Researcher: The target is the ribonuclease P protein component from Ignavibacteria: MLVLKSFGLSKSERIKKKNEISRLFNSGKRIYSNSRKLKAIFCFGEYDSGTIKIVTAVHKKAGNAVWRNRVKRLLRVSYRLNKKILTDIVKEKTLLIMISPNSINKKNKPKLNLDYVQLDVIELLEKIKKQILIENENGGKN

The starting antibody Fv is: VH: QVQLVQSGAEVKKPGSSVKVSCKASGYIFDDYNLHWVRQAPGQGLEWIGYINPNDGSTEYNQKFKDKATITADESTNTAYMELSSLRSEDTAVYYCARISYPFDYWGQGTLVTVSS VL: DIQMTQSPSTLSASVGDRVTITCSASSSDYLFHWYQQKPGKAPKLLIYTASNLASGVPARFSGSGSGTEFTLTISSLQPDDFATYYCHQQYGGRLTFGQGTKVEVK

The predicted pose of the binder on its target:
Amino acid sequence: MLVLKSFGLSKSERIKKKNEISRLFNSGKRIYSNSRKLKAIFCFGEYDSGTIKIVTAVHKKAGNAVWRNRVKRLLRVSYRLNKKILTDIVKEKTLLIMISPNSINKKNKPKLNLDYVQLDVIELLEKIKKQILIENENGGKN
Amino acid sequence: QVQLVQSGAEVKKPGSSVKVSCKASGYIFDDYNLHWVRQAPGQGLEWIGYINPNDGSTEYNQKFKDKATITADESTNTAYMELSSLRSEDTAVYYCARISYPFDYWGQGTLVTVSS
Amino acid sequence: DIQMTQSPSTLSASVGDRVTITCSASSSDYLFHWYQQKPGKAPKLLIYTASNLASGVPARFSGSGSGTEFTLTISSLQPDDFATYYCHQQYGGRLTFGQGTKVEVK
Repeated sequence: MLVLKSFGLSKSERIKKKNEISRLFNSGKRIYSNSRKLKAIFCFGEYDSGTIKIVTAVHKKAGNAVWRNRVKRLLRVSYRLNKKILTDIVKEKTLLIMISPNSINKKNKPKLNLDYVQLDVIELLEKIKKQILIENENGGKN
Repeated sequence: QVQLVQSGAEVKKPGSSVKVSCKASGYIFDDYNLHWVRQAPGQGLEWIGYINPNDGSTEYNQKFKDKATITADESTNTAYMELSSLRSEDTAVYYCARISYPFDYWGQGTLVTVSS
Repeated sequence: DIQMTQSPSTLSASVGDRVTITCSASSSDYLFHWYQQKPGKAPKLLIYTASNLASGVPARFSGSGSGTEFTLTISSLQPDDFATYYCHQQYGGRLTFGQGTKVEVK
């Protein structure tokens, strides 16, 4: 059941708008998992009921289409299983997140599974949470 | 939903071997490691090892490296653990587990009894 | 290799008691989790990465700690909470369990 649901991020959970992608690249904060296998860019978007929207991005040079699509799926599954780390602290603004492989590619990891990436995804979500909590404490932003 | 169903209890003599199966359903088998954990009567949990079904790679607790062999069959979504040269100290419940977050799934356990 | 020390080994408690179980590890580089196991049943994930509640775990459970010292707390023990609790250390794909703490009816 959960596996089948993991590919079904709702429309409201996906970044689709050009201006949201632009905002990530222009204003986003870059973080890495401790192993540096994964990276993320995150920022706040518009005031929009405090939703979280994600995109998974895998550079074409990282591997062929089959490999890239598997990585995207595993990253989306990992996020969906663990998104509660962030949902309780996002209130008024939309949180935008891009998750990507950093040091991994088809050459150095041709076959991977969820166990290989899920803890790094959890680390990225926890780092984002810590940064939001620090900013809320310092600025009272919400 | 996700299920891990293990083979039934076994009674074995010292020196023989046993192969325990763990059939997975409800998820993409290649996406997760499958772990084996044992628990002797009245004792704690001991990790034996895991297999990554996607590439067949394994890792073992050093204690079990010469005792256990873990394999998987992707066509039947089934993992196996073979224990060799059984001794009475190998009497335990053996679990397979998909250890993931925020929840994990465990098989029902397989009791292996080694007695003369 | 990896050593984990869990304390106490057995704890007698009454419903409503605050229960605290501690675990220490030989290294600070590993991830910590807590498991619950009831007699005749498989273990169940309770807390992962020191402080995150697993799905469906009641709010009376909490985890804390960092580095090499970790604590599981049950704020008000319920009848369903009499069980054995294991700390569990993870390094990559490799796992190690503490010896367990049995929480018994007083």

Modeller: Every structure and outcome discussed here is a computational prediction, not a measurement.

Researcher: Numbering each chain sequentially, what does VL p.Tyr30Ile do?

Modeller: It ranks lower than the starting design, which remains the incumbent. Neither side chain at this CDR-L1 position keeps a steady contact with the target, so the interface does not explain the drop.

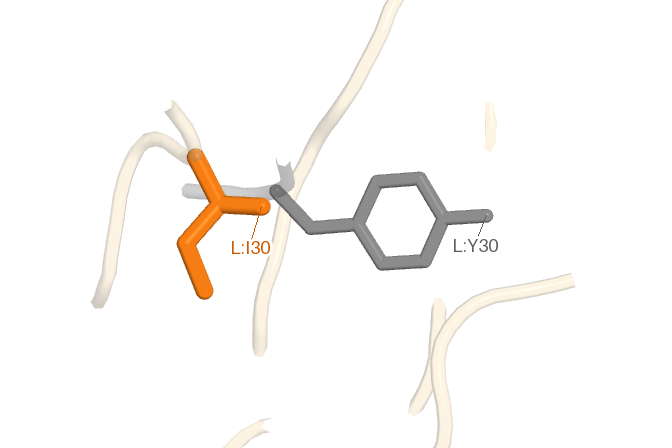
VL p.Tyr30Ile, with no target residue near enough to draw; close-ups show the old side chain in gray, the new in orange and target residues in blue. The close-ups each come from a single predicted structure, whose polar contacts are dashed; the text counts only contacts that most of the models share.

Researcher: What about VH p.Asp55Tyr?

Modeller: This is expected to hurt badly. Asp55, in CDR-H2, lies against target Lys111, whereas the tyrosine mutant cannot be placed reliably on the target. A small acidic group plausibly suits a lysine neighbour better than a bulky neutral ring.

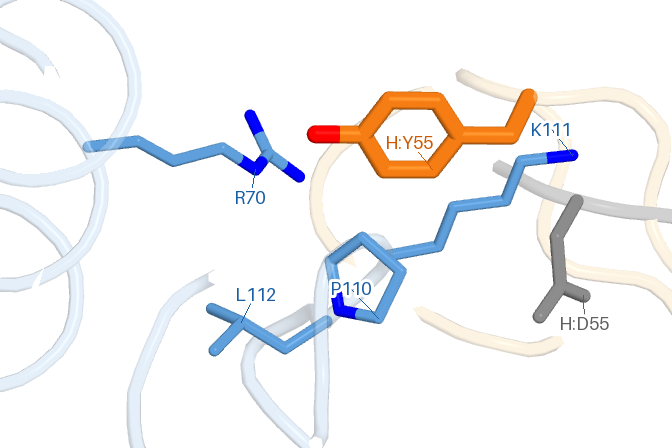
VH p.Asp55Tyr with target Arg70, Pro110, Lys111 and Leu112.

Researcher: And VL p.Tyr48Val?

Modeller: The mutant ranks far lower. Although it is a framework residue, Tyr48 rests on target Ile122, and with valine the binding arrangement becomes uncertain. Valine is hydrophobic too, but probably too short to cover that helix surface.

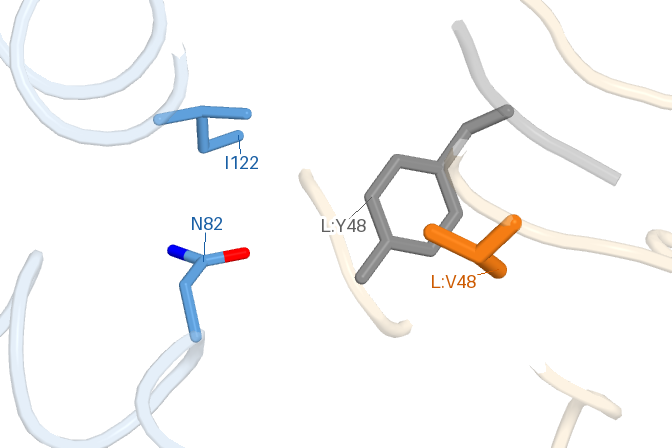
VL p.Tyr48Val with target Asn82 and Ile122.

Researcher: How does VH p.Tyr32Lys fare?

Modeller: It also falls far below the incumbent. This CDR-H1 tyrosine sits against target Leu114, and the lysine mutant yields no dependable model of the complex. Putting a charge in place of a ring beside a leucine likely sacrifices hydrophobic contact.

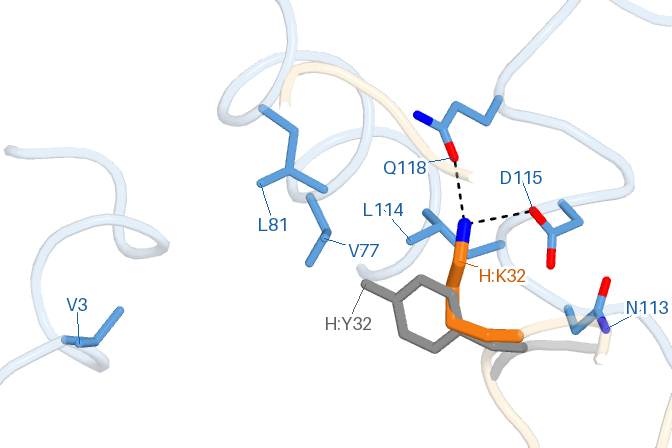
VH p.Tyr32Lys with nearby target residues, including Leu81, Leu114 and Gln118.

Researcher: What happens with VH p.Asn54Pro?

Modeller: The ranking is about level, and the incumbent stays. Asn54, in CDR-H2, touches target Lys111 and hydrogen-bonds to the backbone of target Leu112. Proline keeps only the lysine contact, which suggests that the hydrogen bond is dispensable.

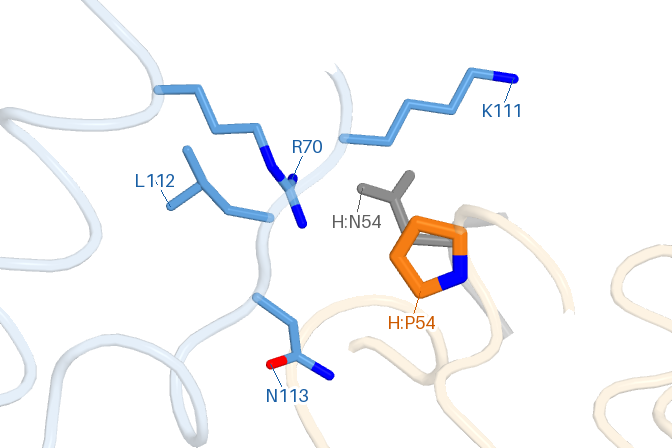
VH p.Asn54Pro with target Arg70, Lys111, Leu112 and Asn113.

Researcher: And VH p.Asn52Arg, in the same loop?

Modeller: That one ranks lower. Asn52 hydrogen-bonds to target Asn113, while the arginine mutant has no trustworthy placement. A long, positive side chain may be a poor match for a close polar contact in a target loop containing lysines.

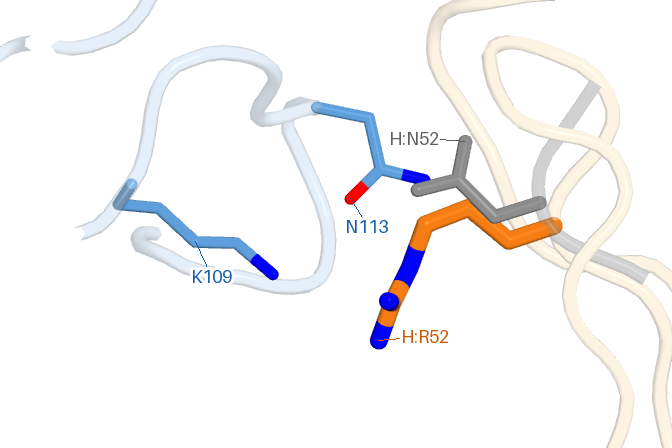
VH p.Asn52Arg with target Lys109 and Asn113.

Researcher: What does VL p.Leu31Glu give?

Modeller: It ranks higher and becomes the incumbent. The glutamate in CDR-L1 retains leucine's contact with target Leu119, and VH Ile99 gains a backbone hydrogen bond to target Gln118. Yet the new charge lies near target Glu123, where repulsion would be expected. A small shift in fit may outweigh that, but the local contacts do not account for the gain.

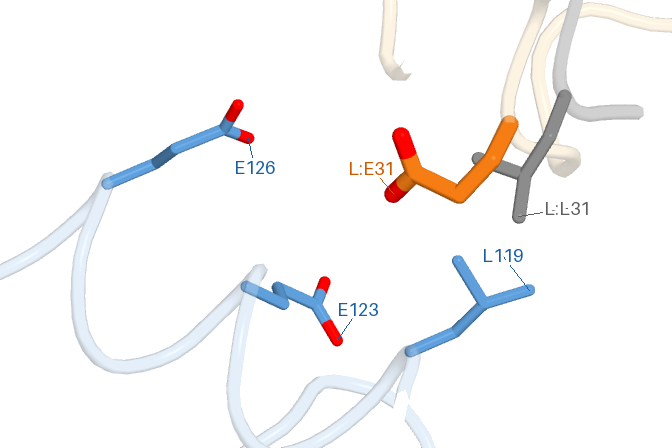
VL p.Leu31Glu with target Leu119, Glu123 and Glu126.

Researcher: On that background, what about VH p.Asn54Ser/p.Ile99Val/p.Tyr101Asp?

Modeller: Together they are expected to hurt severely, so none is kept. In the incumbent, Asn54 meets target Lys111 and Leu112, Ile99 has its backbone bond to target Gln118, and Tyr101 in CDR-H3 spreads over target Gln118, Leu119 and Ile122. The mutant's position on the target is unresolved. Aspartate on that largely hydrophobic patch is a reasonable suspect, but the three effects cannot be separated.

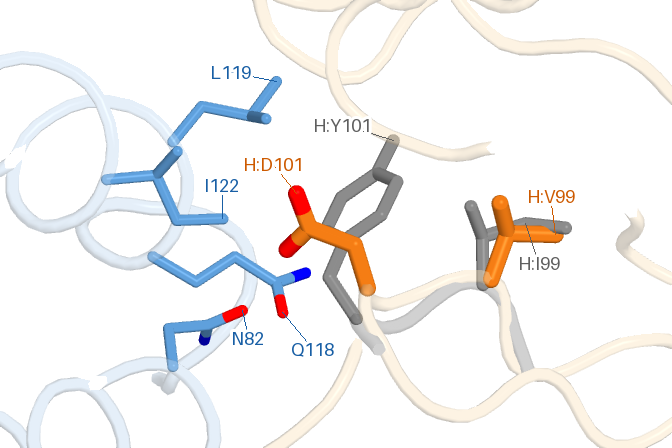
VH p.Tyr101Asp and p.Ile99Val, laid onto the earlier design's pose, with target Asn82, Gln118, Leu119 and Ile122.

Researcher: How about VH p.Asn54Ala alone?

Modeller: Alanine is expected to help, and it is carried forward. It gives up the bond to target Leu112 and only grazes target Arg70 and Lys111, while VH Asn52 gains a hydrogen bond to the Lys111 backbone. Proline already suggested that asparagine is unnecessary here; the smaller alanine may also let its neighbour settle closer.

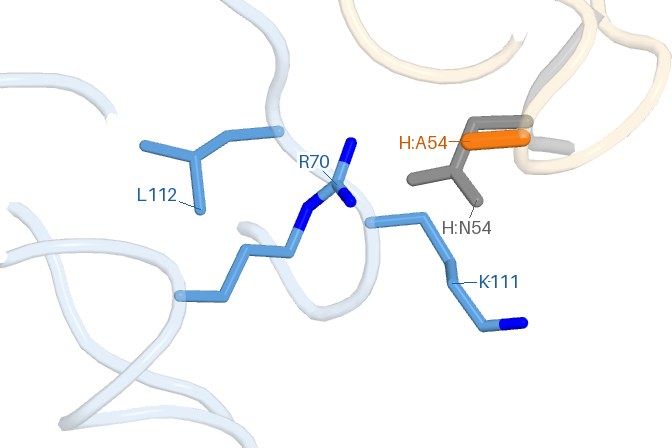
VH p.Asn54Ala with target Arg70, Lys111 and Leu112.

Researcher: What comes of VH p.Asp30Thr with VL p.Phe32Leu/p.Gln90Tyr?

Modeller: The combination ranks higher, and all three mutations enter the incumbent. VH Thr30 preserves the aspartate's backbone hydrogen bond to target Arg70, and VL position 32 has no steady target contact before or after. In CDR-L3, Gln90 touched target Leu119; Tyr90 does so too, and also lies against target Asp115 and hydrogen-bonds to it. VH His35 gains a bond to Asp115 as well, while VH Tyr101 loses a backbone bond to target Gln118.

Tyrosine offers a ring for the leucine and a hydroxyl for the aspartate, which is an appealing explanation, but no mutant isolates its contribution.

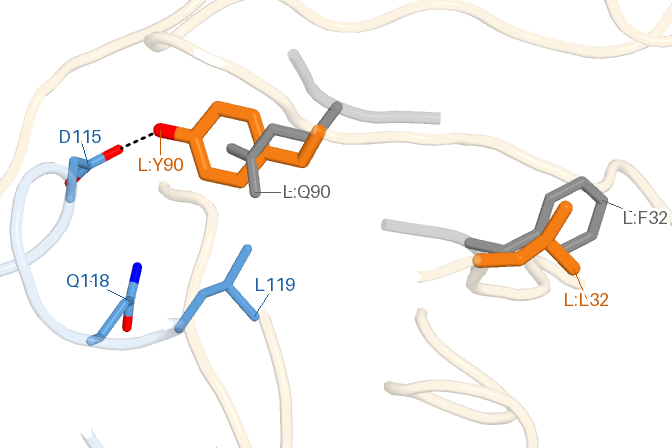
VL p.Gln90Tyr and p.Phe32Leu with target Asp115, Gln118 and Leu119.

Researcher: What is the prediction for VL p.Asn52Tyr?

Modeller: It ranks much lower. This CDR-L2 asparagine hydrogen-bonds to target Glu126. Tyrosine still makes that bond and adds contact with Glu126 and target Ile85, so the contacts alone do not explain the loss. The ring may be awkward to accommodate.

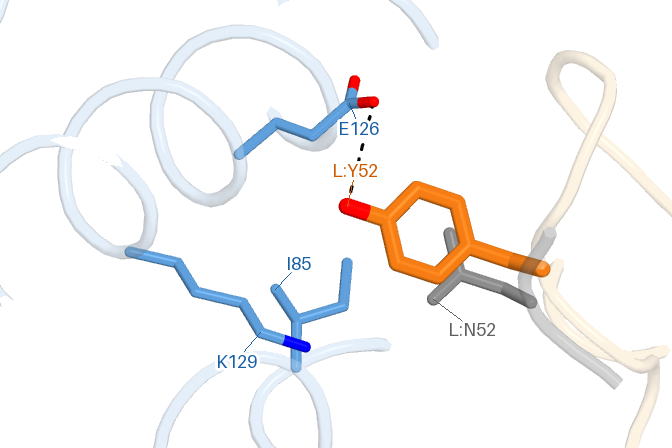
VL p.Asn52Tyr with target Ile85, Glu126 and Lys129.

Researcher: And VH p.Tyr101Gly?

Modeller: Glycine is expected to hurt greatly. In the incumbent, Tyr101 covers target Gln118, Leu119 and Ile122 and makes a backbone hydrogen bond to target Asn82. The mutant has no convincing bound arrangement, probably because glycine removes that broad contact and loosens CDR-H3. This fits the suspicion about aspartate here, without proving it.

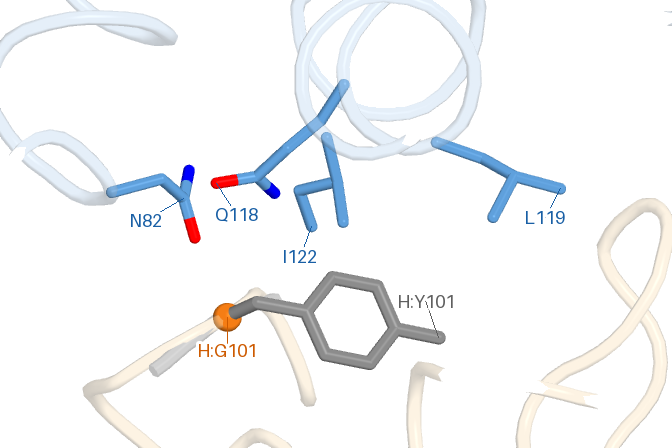
VH p.Tyr101Gly with target Asn82, Gln118, Leu119 and Ile122.

Researcher: What about VH p.Phe103Ala, further along CDR-H3?

Modeller: It makes essentially no difference to the ranking and is not adopted. Phe103 touched target Leu81 in the starting design, but has no steady target contact in the incumbent, and neither does alanine. VL Glu31 is no longer close to target Glu123, with no evident benefit.

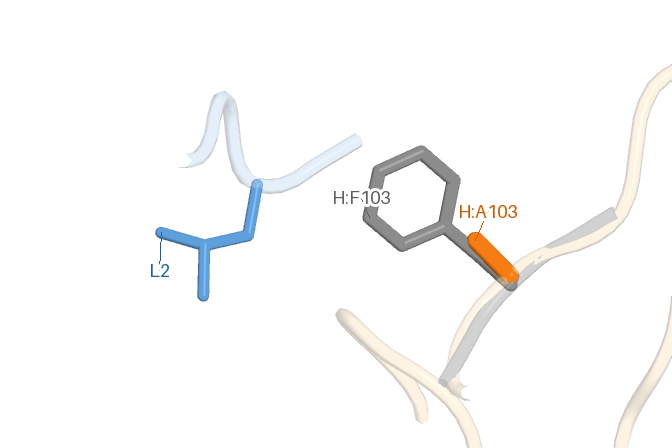
VH p.Phe103Ala with target Leu2.

Researcher: How does VH p.Ser100Gln compare?

Modeller: It ranks well below the incumbent, by a large margin. This CDR-H3 serine just brushes target Gln118, and glutamine adds only glancing contacts with target Leu81 and Leu114. VH Tyr101 regains its backbone bond to Gln118 and VL Thr49 comes against target Ile122, but VH His35 loses its bond to target Asp115. The longer side chain may shift the fit unfavourably.

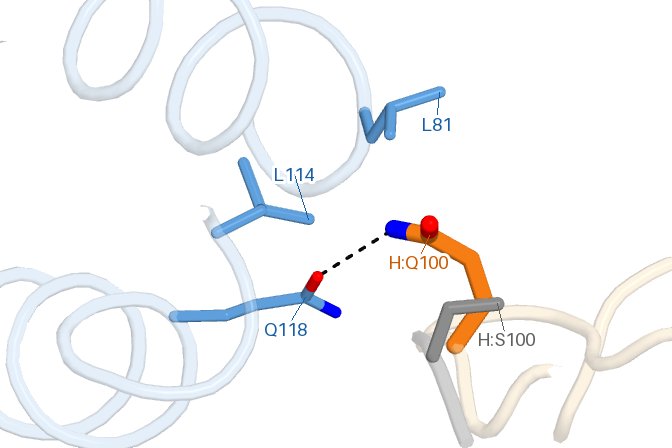
VH p.Ser100Gln with target Leu81, Leu114 and Gln118.

Researcher: And VH p.Phe103Ala with VL p.Tyr30Ile/p.Asn52Tyr?

Modeller: This mutant ranks far lower. VH position 103 and VL position 30 have no steady target contact before or after. VL Tyr52 lies against target Ile85 and Glu126, this time without asparagine's hydrogen bond. Also gone are the bond from VH His35 to target Asp115 and the backbone bond from VH Tyr101 to target Asn82. The result agrees with the single mutants, among which VL p.Asn52Tyr cost most.

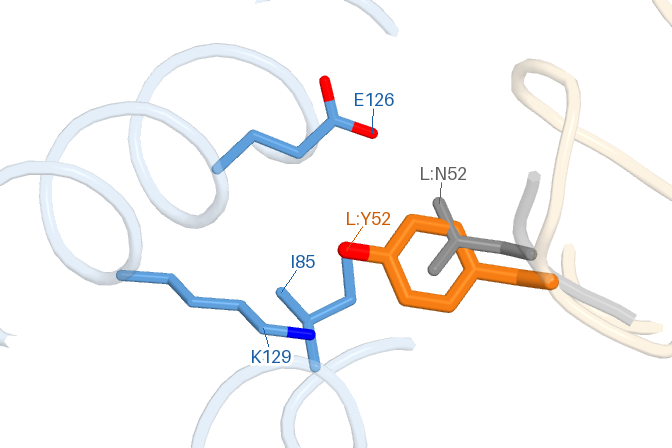
VL p.Asn52Tyr in the triple mutant, with target Ile85, Glu126 and Lys129.

Researcher: Which design is best overall?

Modeller: The one carrying VH p.Asp30Thr/p.Asn54Ala and VL p.Leu31Glu/p.Phe32Leu/p.Gln90Tyr. It ranks far higher than the start, with a confidently predicted interface.

Its sequence is: VH: QVQLVQSGAEVKKPGSSVKVSCKASGYIFTDYNLHWVRQAPGQGLEWIGYINPADGSTEYNQKFKDKATITADESTNTAYMELSSLRSEDTAVYYCARISYPFDYWGQGTLVTVSS VL: DIQMTQSPSTLSASVGDRVTITCSASSSDYELHWYQQKPGKAPKLLIYTASNLASGVPARFSGSGSGTEFTLTISSLQPDDFATYYCHQYYGGRLTFGQGTKVEVK

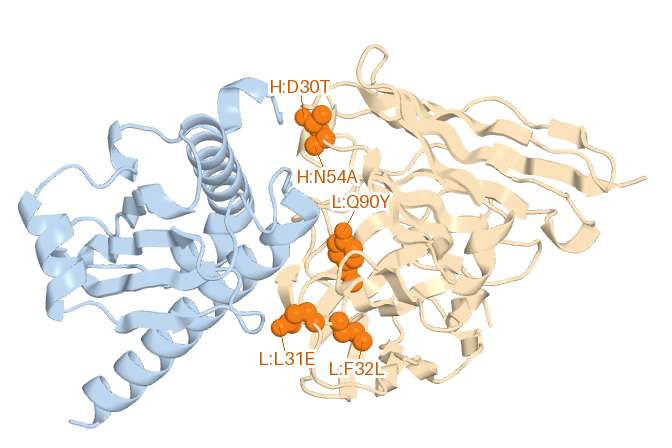
The whole final complex, with the target pale blue, the binder pale orange and side chains that differ from the start as orange spheres.

Researcher: What does this target want from a binder?

Modeller: The predictions favor aromatic cover for its hydrophobic helix residues: VH Tyr32 on target Leu114, VH Tyr101 across target Leu119 and Ile122, and VL Tyr48 on Ile122. Each of these fared badly when replaced on its own.

Around them, the favored design supplies matched polar partners. VH Asp31 forms salt bridges with target Arg70 and Arg73, though it was never varied. VH Asn33 and Asn52 hydrogen-bond to target Asn113, VH His35 and VL Tyr90 to target Asp115, and VL Thr49 and Asn52 to target Glu126. Beside target Lys111, the predictions favor alanine at VH 54 and aspartate at VH 55. They also prefer glutamate to leucine at VL 31, for unclear reasons.

They argue against stripping away those contacting tyrosines, and against bulkier replacements at VH 52, 55 and 100 or VL 52, even when the larger side chain touches more of the target.